User: Which surface does this nanobody cover on its target, sigma-70 region 4 from Bacillota?

Target sequence: MRNQIPSDKIDHYPDLLSCFRGGSNQRQREEYRRFLYRAIKTQLTQRQKQVVMMHFFDGLTLTEIAKQMCVNKSTVSRTLSRALDRLTDLARLYFELK

Starting binder: EVQLVESGGGLVQAGGSLRLSCAASGRIDDDYIMGWFRQAPGKERTFVARIILLDSSTYYADSVKGRFTISRDNAKNTVYLQMNSLKPEDTAIYYCAAKSLDDLFQGYPYWGQGTQVTVSS

Predicted starting complex, target first:
Amino acid sequence: MRNQIPSDKIDHYPDLLSCFRGGSNQRQREEYRRFLYRAIKTQLTQRQKQVVMMHFFDGLTLTEIAKQMCVNKSTVSRTLSRALDRLTDLARLYFELK
Amino acid sequence: EVQLVESGGGLVQAGGSLRLSCAASGRIDDDYIMGWFRQAPGKERTFVARIILLDSSTYYADSVKGRFTISRDNAKNTVYLQMNSLKPEDTAIYYCAAKSLDDLFQGYPYWGQGTQVTVSS
């Protein structure tokens, strides 16, 4: 338990998870991972990027993010959901163009 | 699989410095994020710093900005945390953690055992 930081939101985005699991070889998985990282850096609003980075890269819970940003937890949750929606749309486009 | 071993902890007086090391067994490539977390007695584990190996991009908790520096050594599969101007509030067990971009939307799956840092006044 002390060695895990759970994510509350990933189960809402099965297409994003299957993109990771659906890669047919190591090169395709590496390309997708780098695409996704670039999308997080460049295709989200500043607030969406901040929430995604704090939650998934920094390992903060939504409660901790809410405290740090001085907003309600529900605001953090909605911001995260919108960010994941955007990333899911971009991932679907990525796989259509491959 | 990634195994992480921290070292470099110890007892130091306030104002002093320590350098923590996190050695990875197995291959850490550019698709990894390496982080440091700490847990003070009776408190929850909190974020300290992380480095995204792909572009060396760093981020720090506000409480350590300007005092701590995270860095890497590609040749040795090692990440460092240089801790300067230490305060008693920095006393904690420090944990190294790693995740690949495959794990981006999950919690960190790989953790070290921790190294104790004690800062006396």

Reply: It covers a largely helical face, with hydrophobic residues such as Leu36, Tyr37, Phe56 and Phe57 bordered by charged Arg33, Lys41 and Asp58. All structures and binding outcomes here are computed, not measured. Numbering is sequential along each chain, including the nanobody. The best design so far serves as the reference.

User: In the binder's CDR3, Leu101 touches target Arg33 and Leu104 touches target Phe57. Do L101F and L104F make it less effective at binding?

Reply: Yes, it is predicted to be less effective. Phe101 adds target Tyr37 and Phe57, while Phe104 adds Phe20, Leu36, Ile40 and Phe56. The broader contact does not explain the loss, and the starting design remains the reference.

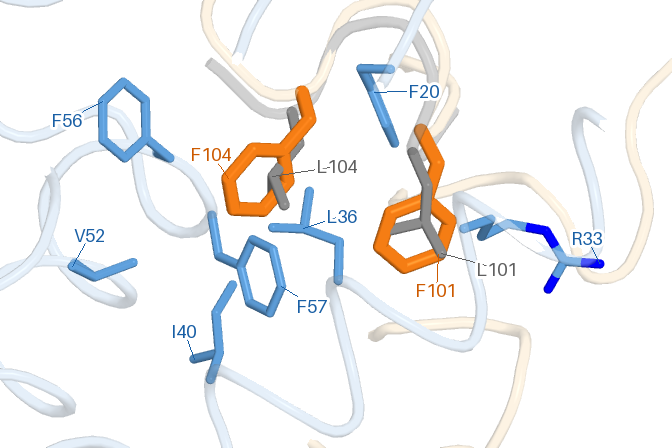
L101F and L104F near target Arg33, Phe56 and Phe57, with old side chains gray, new ones orange and target residues blue. Each close-up shows one of several predicted models, with close polar atoms joined by dashes; the text goes by what most predictions agree on, which may be fewer bonds.

User: Ile52 in CDR2 rests against target Tyr37 and Phe57, and Asp102 forms a salt bridge with target Arg33. Is I52L with D102Q a neutral change?

Reply: No, it is predicted to be detrimental, and the binder cannot be placed reliably. Glutamine lacks the charge for that bridge, but leucine's different branching could also matter.

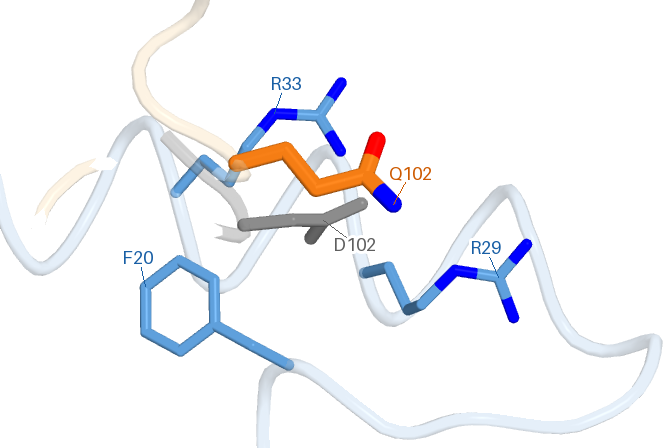
D102Q with target Phe20, Arg29 and Arg33.

User: Arg50 in CDR2 pairs with target Asp58, while Phe105 in CDR3 nestles among target Ile10, Leu16, Phe20, Leu36 and Phe56. Is R50N with F105L an improvement or a regression?

Reply: A large predicted regression, with no dependable binding geometry. Losing a salt bridge and shrinking a hydrophobic anchor are both plausible causes.

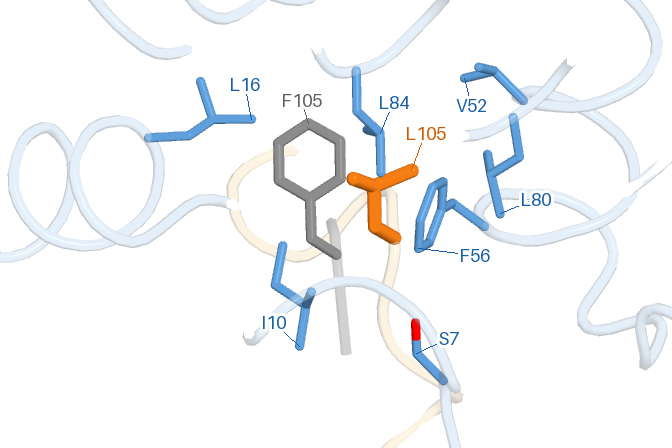
F105L overlaid on the earlier pose, near target Ile10, Leu16 and Phe56.

User: Ser57 in CDR2 only grazes target Tyr37, and Leu101 meets target Arg33. Should S57A with L101F keep, gain or lose binding?

Reply: It is predicted to gain, and becomes the reference. Ala57 still just grazes Tyr37, while Phe101 spans target Arg33, Tyr37 and Phe57, plausibly fitting its ring against theirs. Neither substitution is isolated, though the result casts suspicion on L104F in the earlier pairing.

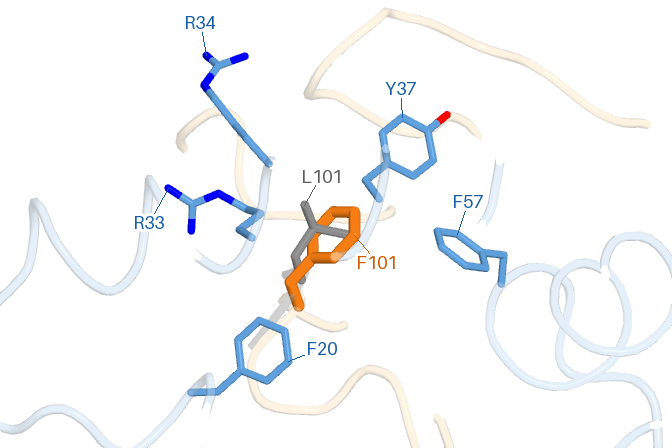
L101F with target Arg33, Tyr37 and Phe57.

User: In CDR2, Asp55 hydrogen-bonds to target Tyr37 and pairs with Lys41, while Tyr59 contacts target Asp58 and Gln68. Do D55Y and Y59R weaken binding?

Reply: Yes, greatly, in a prediction that leaves the binder's position uncertain. Tyr55 cannot form the salt bridge, which may contribute alongside losing the ring at 59.

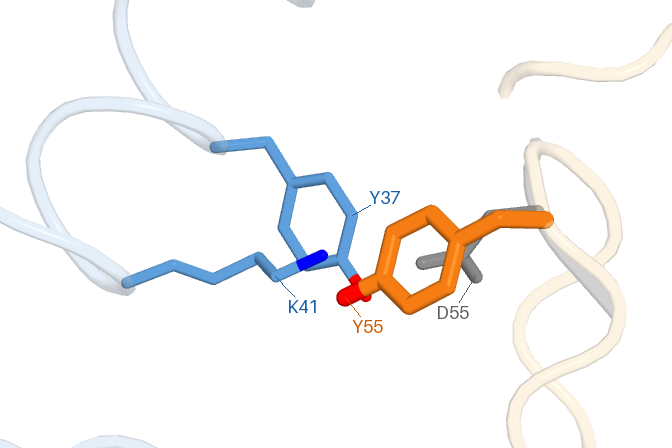
D55Y overlaid on the earlier pose, beside target Tyr37 and Lys41.

User: Ala57 brushes target Tyr37, and Phe105 now sits among target Ile10, Leu16, Leu36, Phe56 and Leu84. Are A57F and F105L neutral together?

Reply: No, predicted binding falls. Phe57 of the binder only skims target Tyr37 and Met53. Leu105 keeps Phe56 but trades its other partners for Leu17 and Phe20, suggesting it fills the pocket less well.

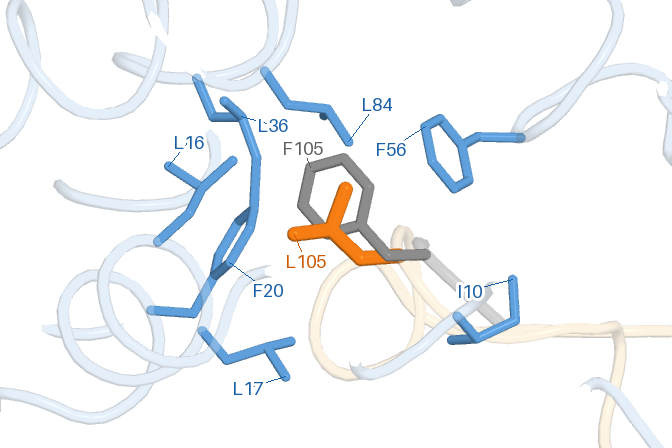
F105L among target Leu16, Leu17, Phe20 and Phe56.

User: Ile52 lies against target Tyr37 and Phe57, and Phe105 occupies that pocket. Is I52L with F105Y a step forward or back?

Reply: A long step back in the prediction, without a trustworthy placement. Tyrosine's hydroxyl may be poorly accommodated in nonpolar surroundings, although I52L could share the blame.

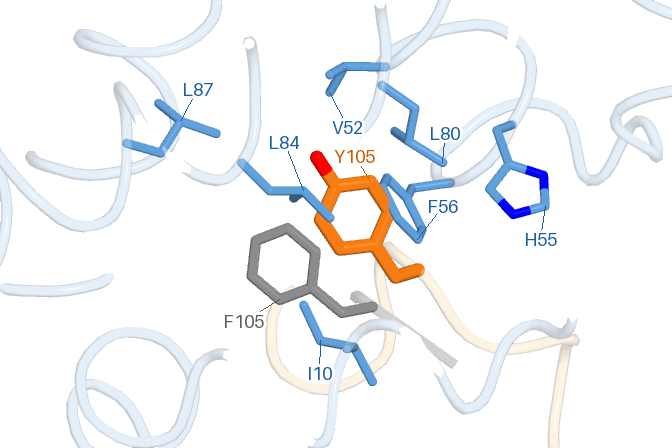
F105Y overlaid on the earlier pose, near target Ile10, Phe56 and Leu84.

User: Besides Ile52's contacts with those two rings, Tyr108 in CDR3 hydrogen-bonds to the backbone of target Phe57. What is expected of I52M with Y108R?

Reply: A large expected loss of binding. The binder shifts, Met52 exchanges target Phe57 for Met53, and Arg108 merely brushes target Gln4. The missing hydrogen bond may have helped hold the original orientation.

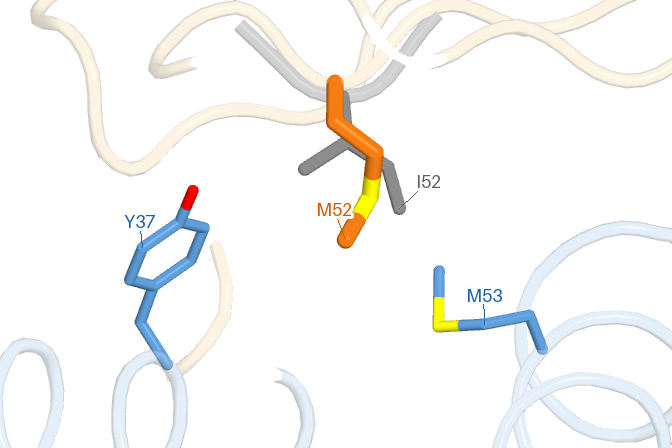
I52M near target Tyr37 and Met53, with the old binder overlaid on the new pose.

User: Asp31 in CDR1 forms a salt bridge with target Arg33, and Asp102 now touches target Phe20. Do D31Y and D102T make the binder less effective?

Reply: Yes, far less effective, as modelled. In a shifted pose, Tyr31 meets target Arg33, Arg34 and Tyr37, and Thr102 meets Arg33. Binder Asp29 takes over the bridge, but removing two acids beside an arginine-rich helix may still be costly.

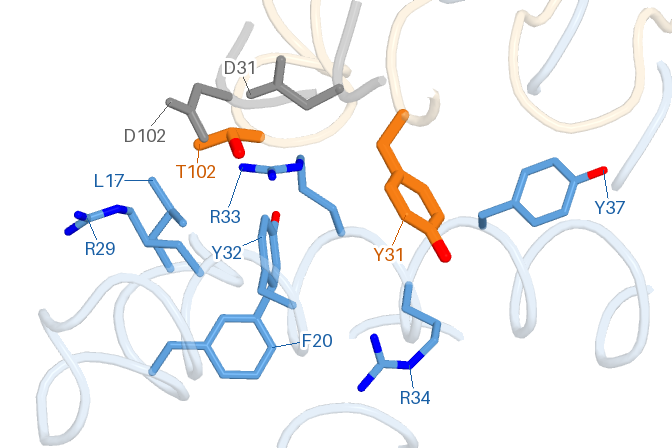
D31Y and D102T near target Phe20, Arg33, Arg34 and Tyr37.

User: Phe101 covers target Arg33, Tyr37 and Phe57, while Tyr108 holds the target's backbone. Is F101V with Y108T neutral?

Reply: No, it is computed to be detrimental. The binder moves, Val101 reaches only target Leu36 and Tyr37, and Thr108 finds no lasting partner. Both side chains are probably too short to preserve the original contacts.

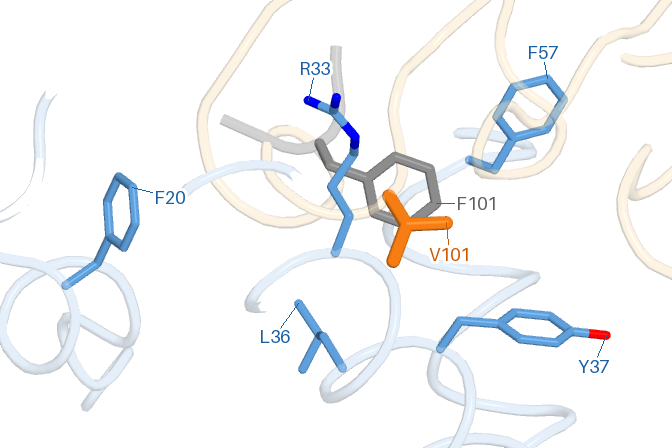
F101V among target Arg33, Leu36, Tyr37 and Phe57.

User: Ala57 sits at the edge of target Tyr37, and Phe105 lies between target Leu16, Leu36 and Phe56. Is A57R with F105V an improvement or a regression?

Reply: A severe predicted regression, with the docking unresolved. Valine may leave the pocket underfilled, while arginine brings positive charge toward the region of target Lys41.

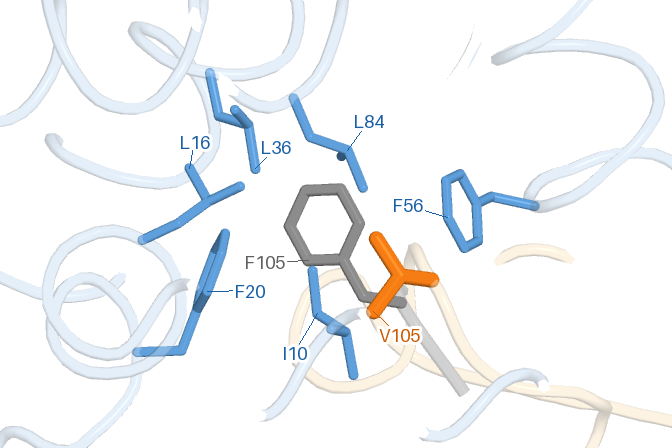
F105V overlaid on the earlier pose, among target Leu16, Leu36 and Phe56.

User: Leu104 contacts target Phe56 and Phe57, the latter shared with Phe101. Should F101L with L104I keep, gain or lose binding?

Reply: It is predicted to lose heavily, and no reliable arrangement emerges. Both replacements are hydrophobic, so size and shape probably matter here too.

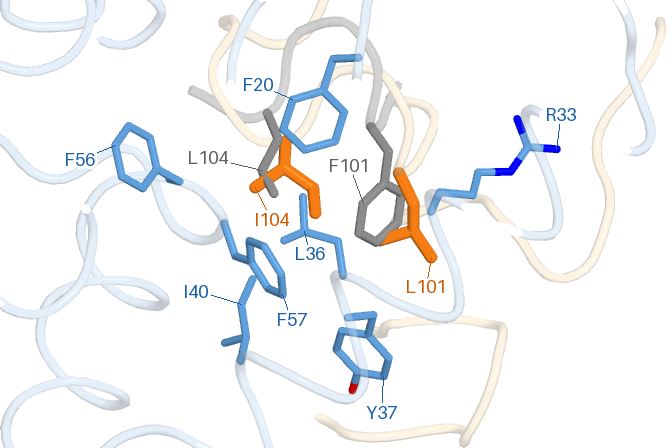
F101L and L104I near target Tyr37, Phe56 and Phe57.

User: Asp102 touches target Phe20, while its neighbour Asp103 has no consistent target partner. Do D102E and D103G weaken binding?

Reply: No, predicted binding strengthens, and this design becomes the reference. Glu102 reaches target Leu17 and Arg29, without a salt bridge appearing, and Gly103 stays clear of the target. Glutamate's length or glycine's flexibility may help the loop settle; their effects cannot be separated.

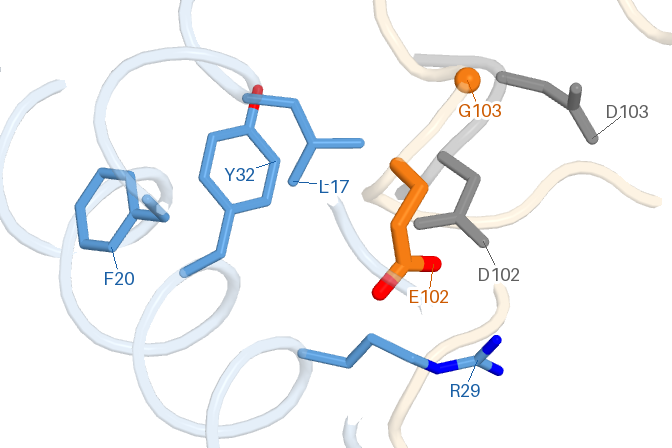
D102E and D103G near target Leu17, Phe20 and Arg29.

User: Asp55 engages target Tyr37 and Lys41, and Lys99 in CDR3 hydrogen-bonds to the backbone of target Phe56. Is D55A with K99Y neutral?

Reply: No, it is predicted to be highly detrimental, leaving the binding mode unclear. Removing polar anchors from two loops at once is a likely reason.

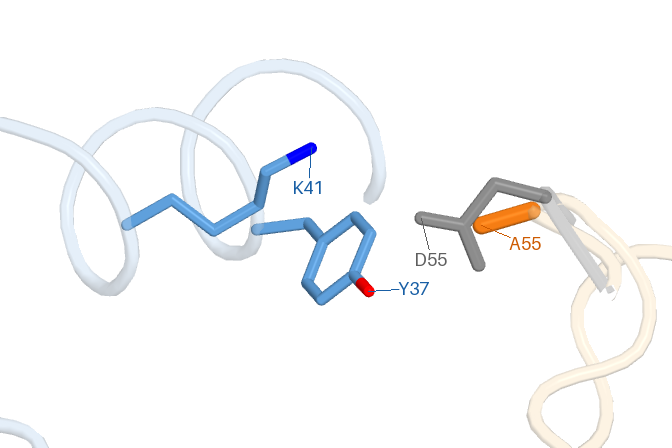
D55A overlaid on the earlier pose, beside target Tyr37 and Lys41.

User: Ala57 lightly touches target Tyr37, which Phe101 contacts along with Arg33 and Phe57. Is A57S with F101A better or worse?

Reply: Much worse by prediction, with no credible placement. The starting design docks with Ser57, so stripping the side chain at 101 seems the likelier cause.

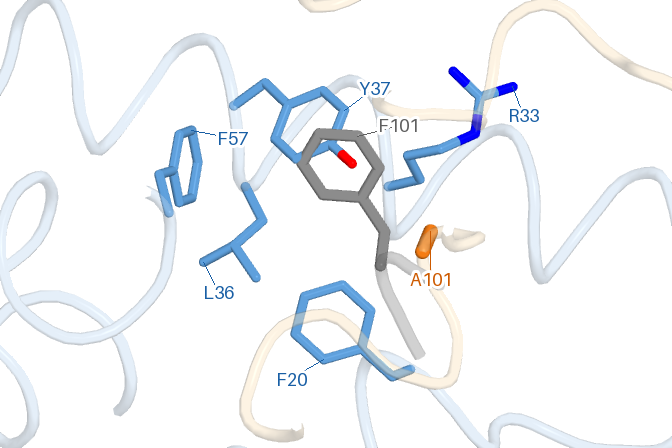
F101A with target Arg33, Tyr37 and Phe57.

User: Asp30 in CDR1 just brushes target Arg33, one of Phe101's three partners. Is D30S with F101L expected to keep, gain or lose binding?

Reply: It is expected to lose a great deal. Ser30 grazes target Arg34, and binder Glu102 loses target Leu17, yet Leu101 retains all three partners. These contacts hardly account for so large a drop.

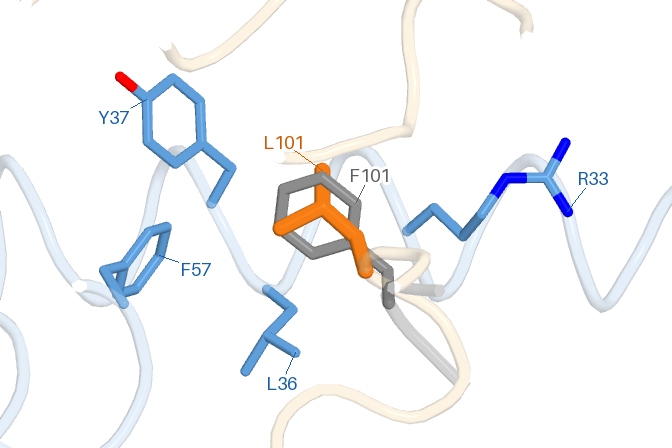
F101L against target Arg33, Tyr37 and Phe57.

User: Asp55 links target Tyr37 and Lys41, with Ala57 on the fringe of Tyr37. Do D55N and A57N make the binder less effective?

Reply: Yes, sharply so in the prediction, and its position is in doubt. Asparagine keeps aspartate's shape without its charge, pointing to the Lys41 bridge, though A57N may contribute.

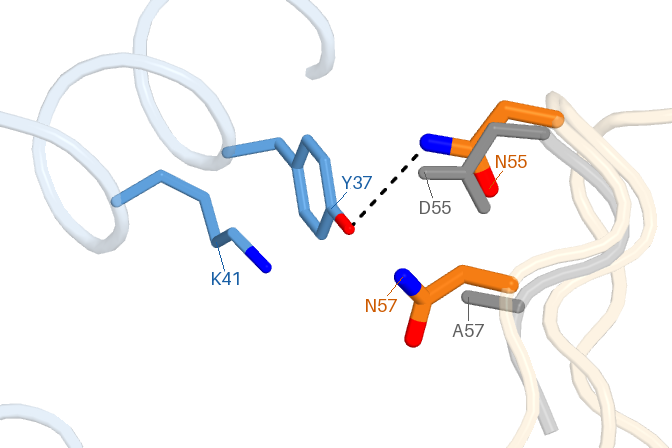
D55N and A57N near target Tyr37 and Lys41.

User: Ile33 in CDR1 and Phe101 both lean on target Phe57. Is I33N with F101Y a neutral change?

Reply: No, predicted binding drops steeply, and no convincing complex forms. Both add polar groups around an aromatic patch that probably prefers nonpolar neighbours.

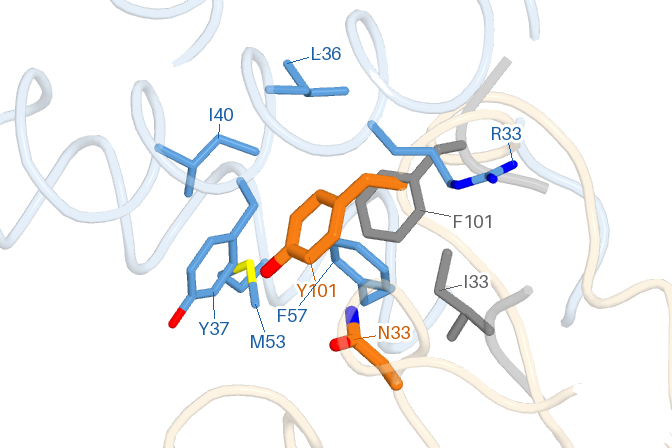
I33N and F101Y near target Tyr37, Met53 and Phe57.

User: In CDR2, Ile52 contacts target Tyr37 and Phe57, and Leu54 contacts target Arg33 and Tyr37. Is I52L with L54Y an improvement or a regression?

Reply: A predicted regression. Leu52 keeps both partners and Tyr54 adds a hydrogen bond to target Arg34, but binder Asp55 loses its bridge to target Lys41, which may outweigh that addition.

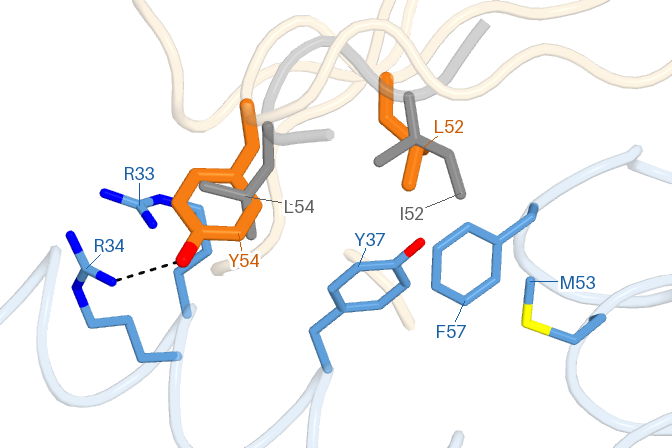
I52L and L54Y near target Arg33, Arg34, Tyr37 and Phe57.

User: Which design is best overall, and what does this target want from a binder?

Reply: The best carries S57A, L101F, D102E and D103G. It has a confidently modelled interface and is predicted to bind far better than the starting design.

Final binder: EVQLVESGGGLVQAGGSLRLSCAASGRIDDDYIMGWFRQAPGKERTFVARIILLDSATYYADSVKGRFTISRDNAKNTVYLQMNSLKPEDTAIYYCAAKSFEGLFQGYPYWGQGTQVTVSS

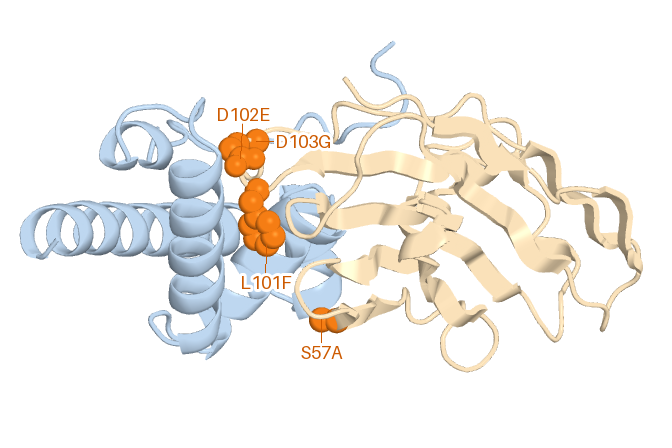
The final complex, with the target pale blue, the binder pale orange and changed side chains as orange spheres.

The predictions favor a closely fitted hydrophobic centre. Binder Phe101 spans target Arg33, Tyr37 and Phe57, supported by Ile33, Ile52 and Leu54, while binder Leu104 and Phe105 cover target Leu36 and Phe56. Around these, they favor charge pairs from binder Asp31, Arg50 and Asp55 to target Arg33, Asp58 and Lys41 respectively, and hydrogen bonds from binder Lys99 and Tyr108 to the target's backbone. They also favor a small residue at binder position 57, and Glu102 together with Gly103.

They disfavor smaller or more polar residues at 101 and 105, reshaping 52 or 104, and removing the charge at 55. Because every design changes two positions, each individual preference remains an inference.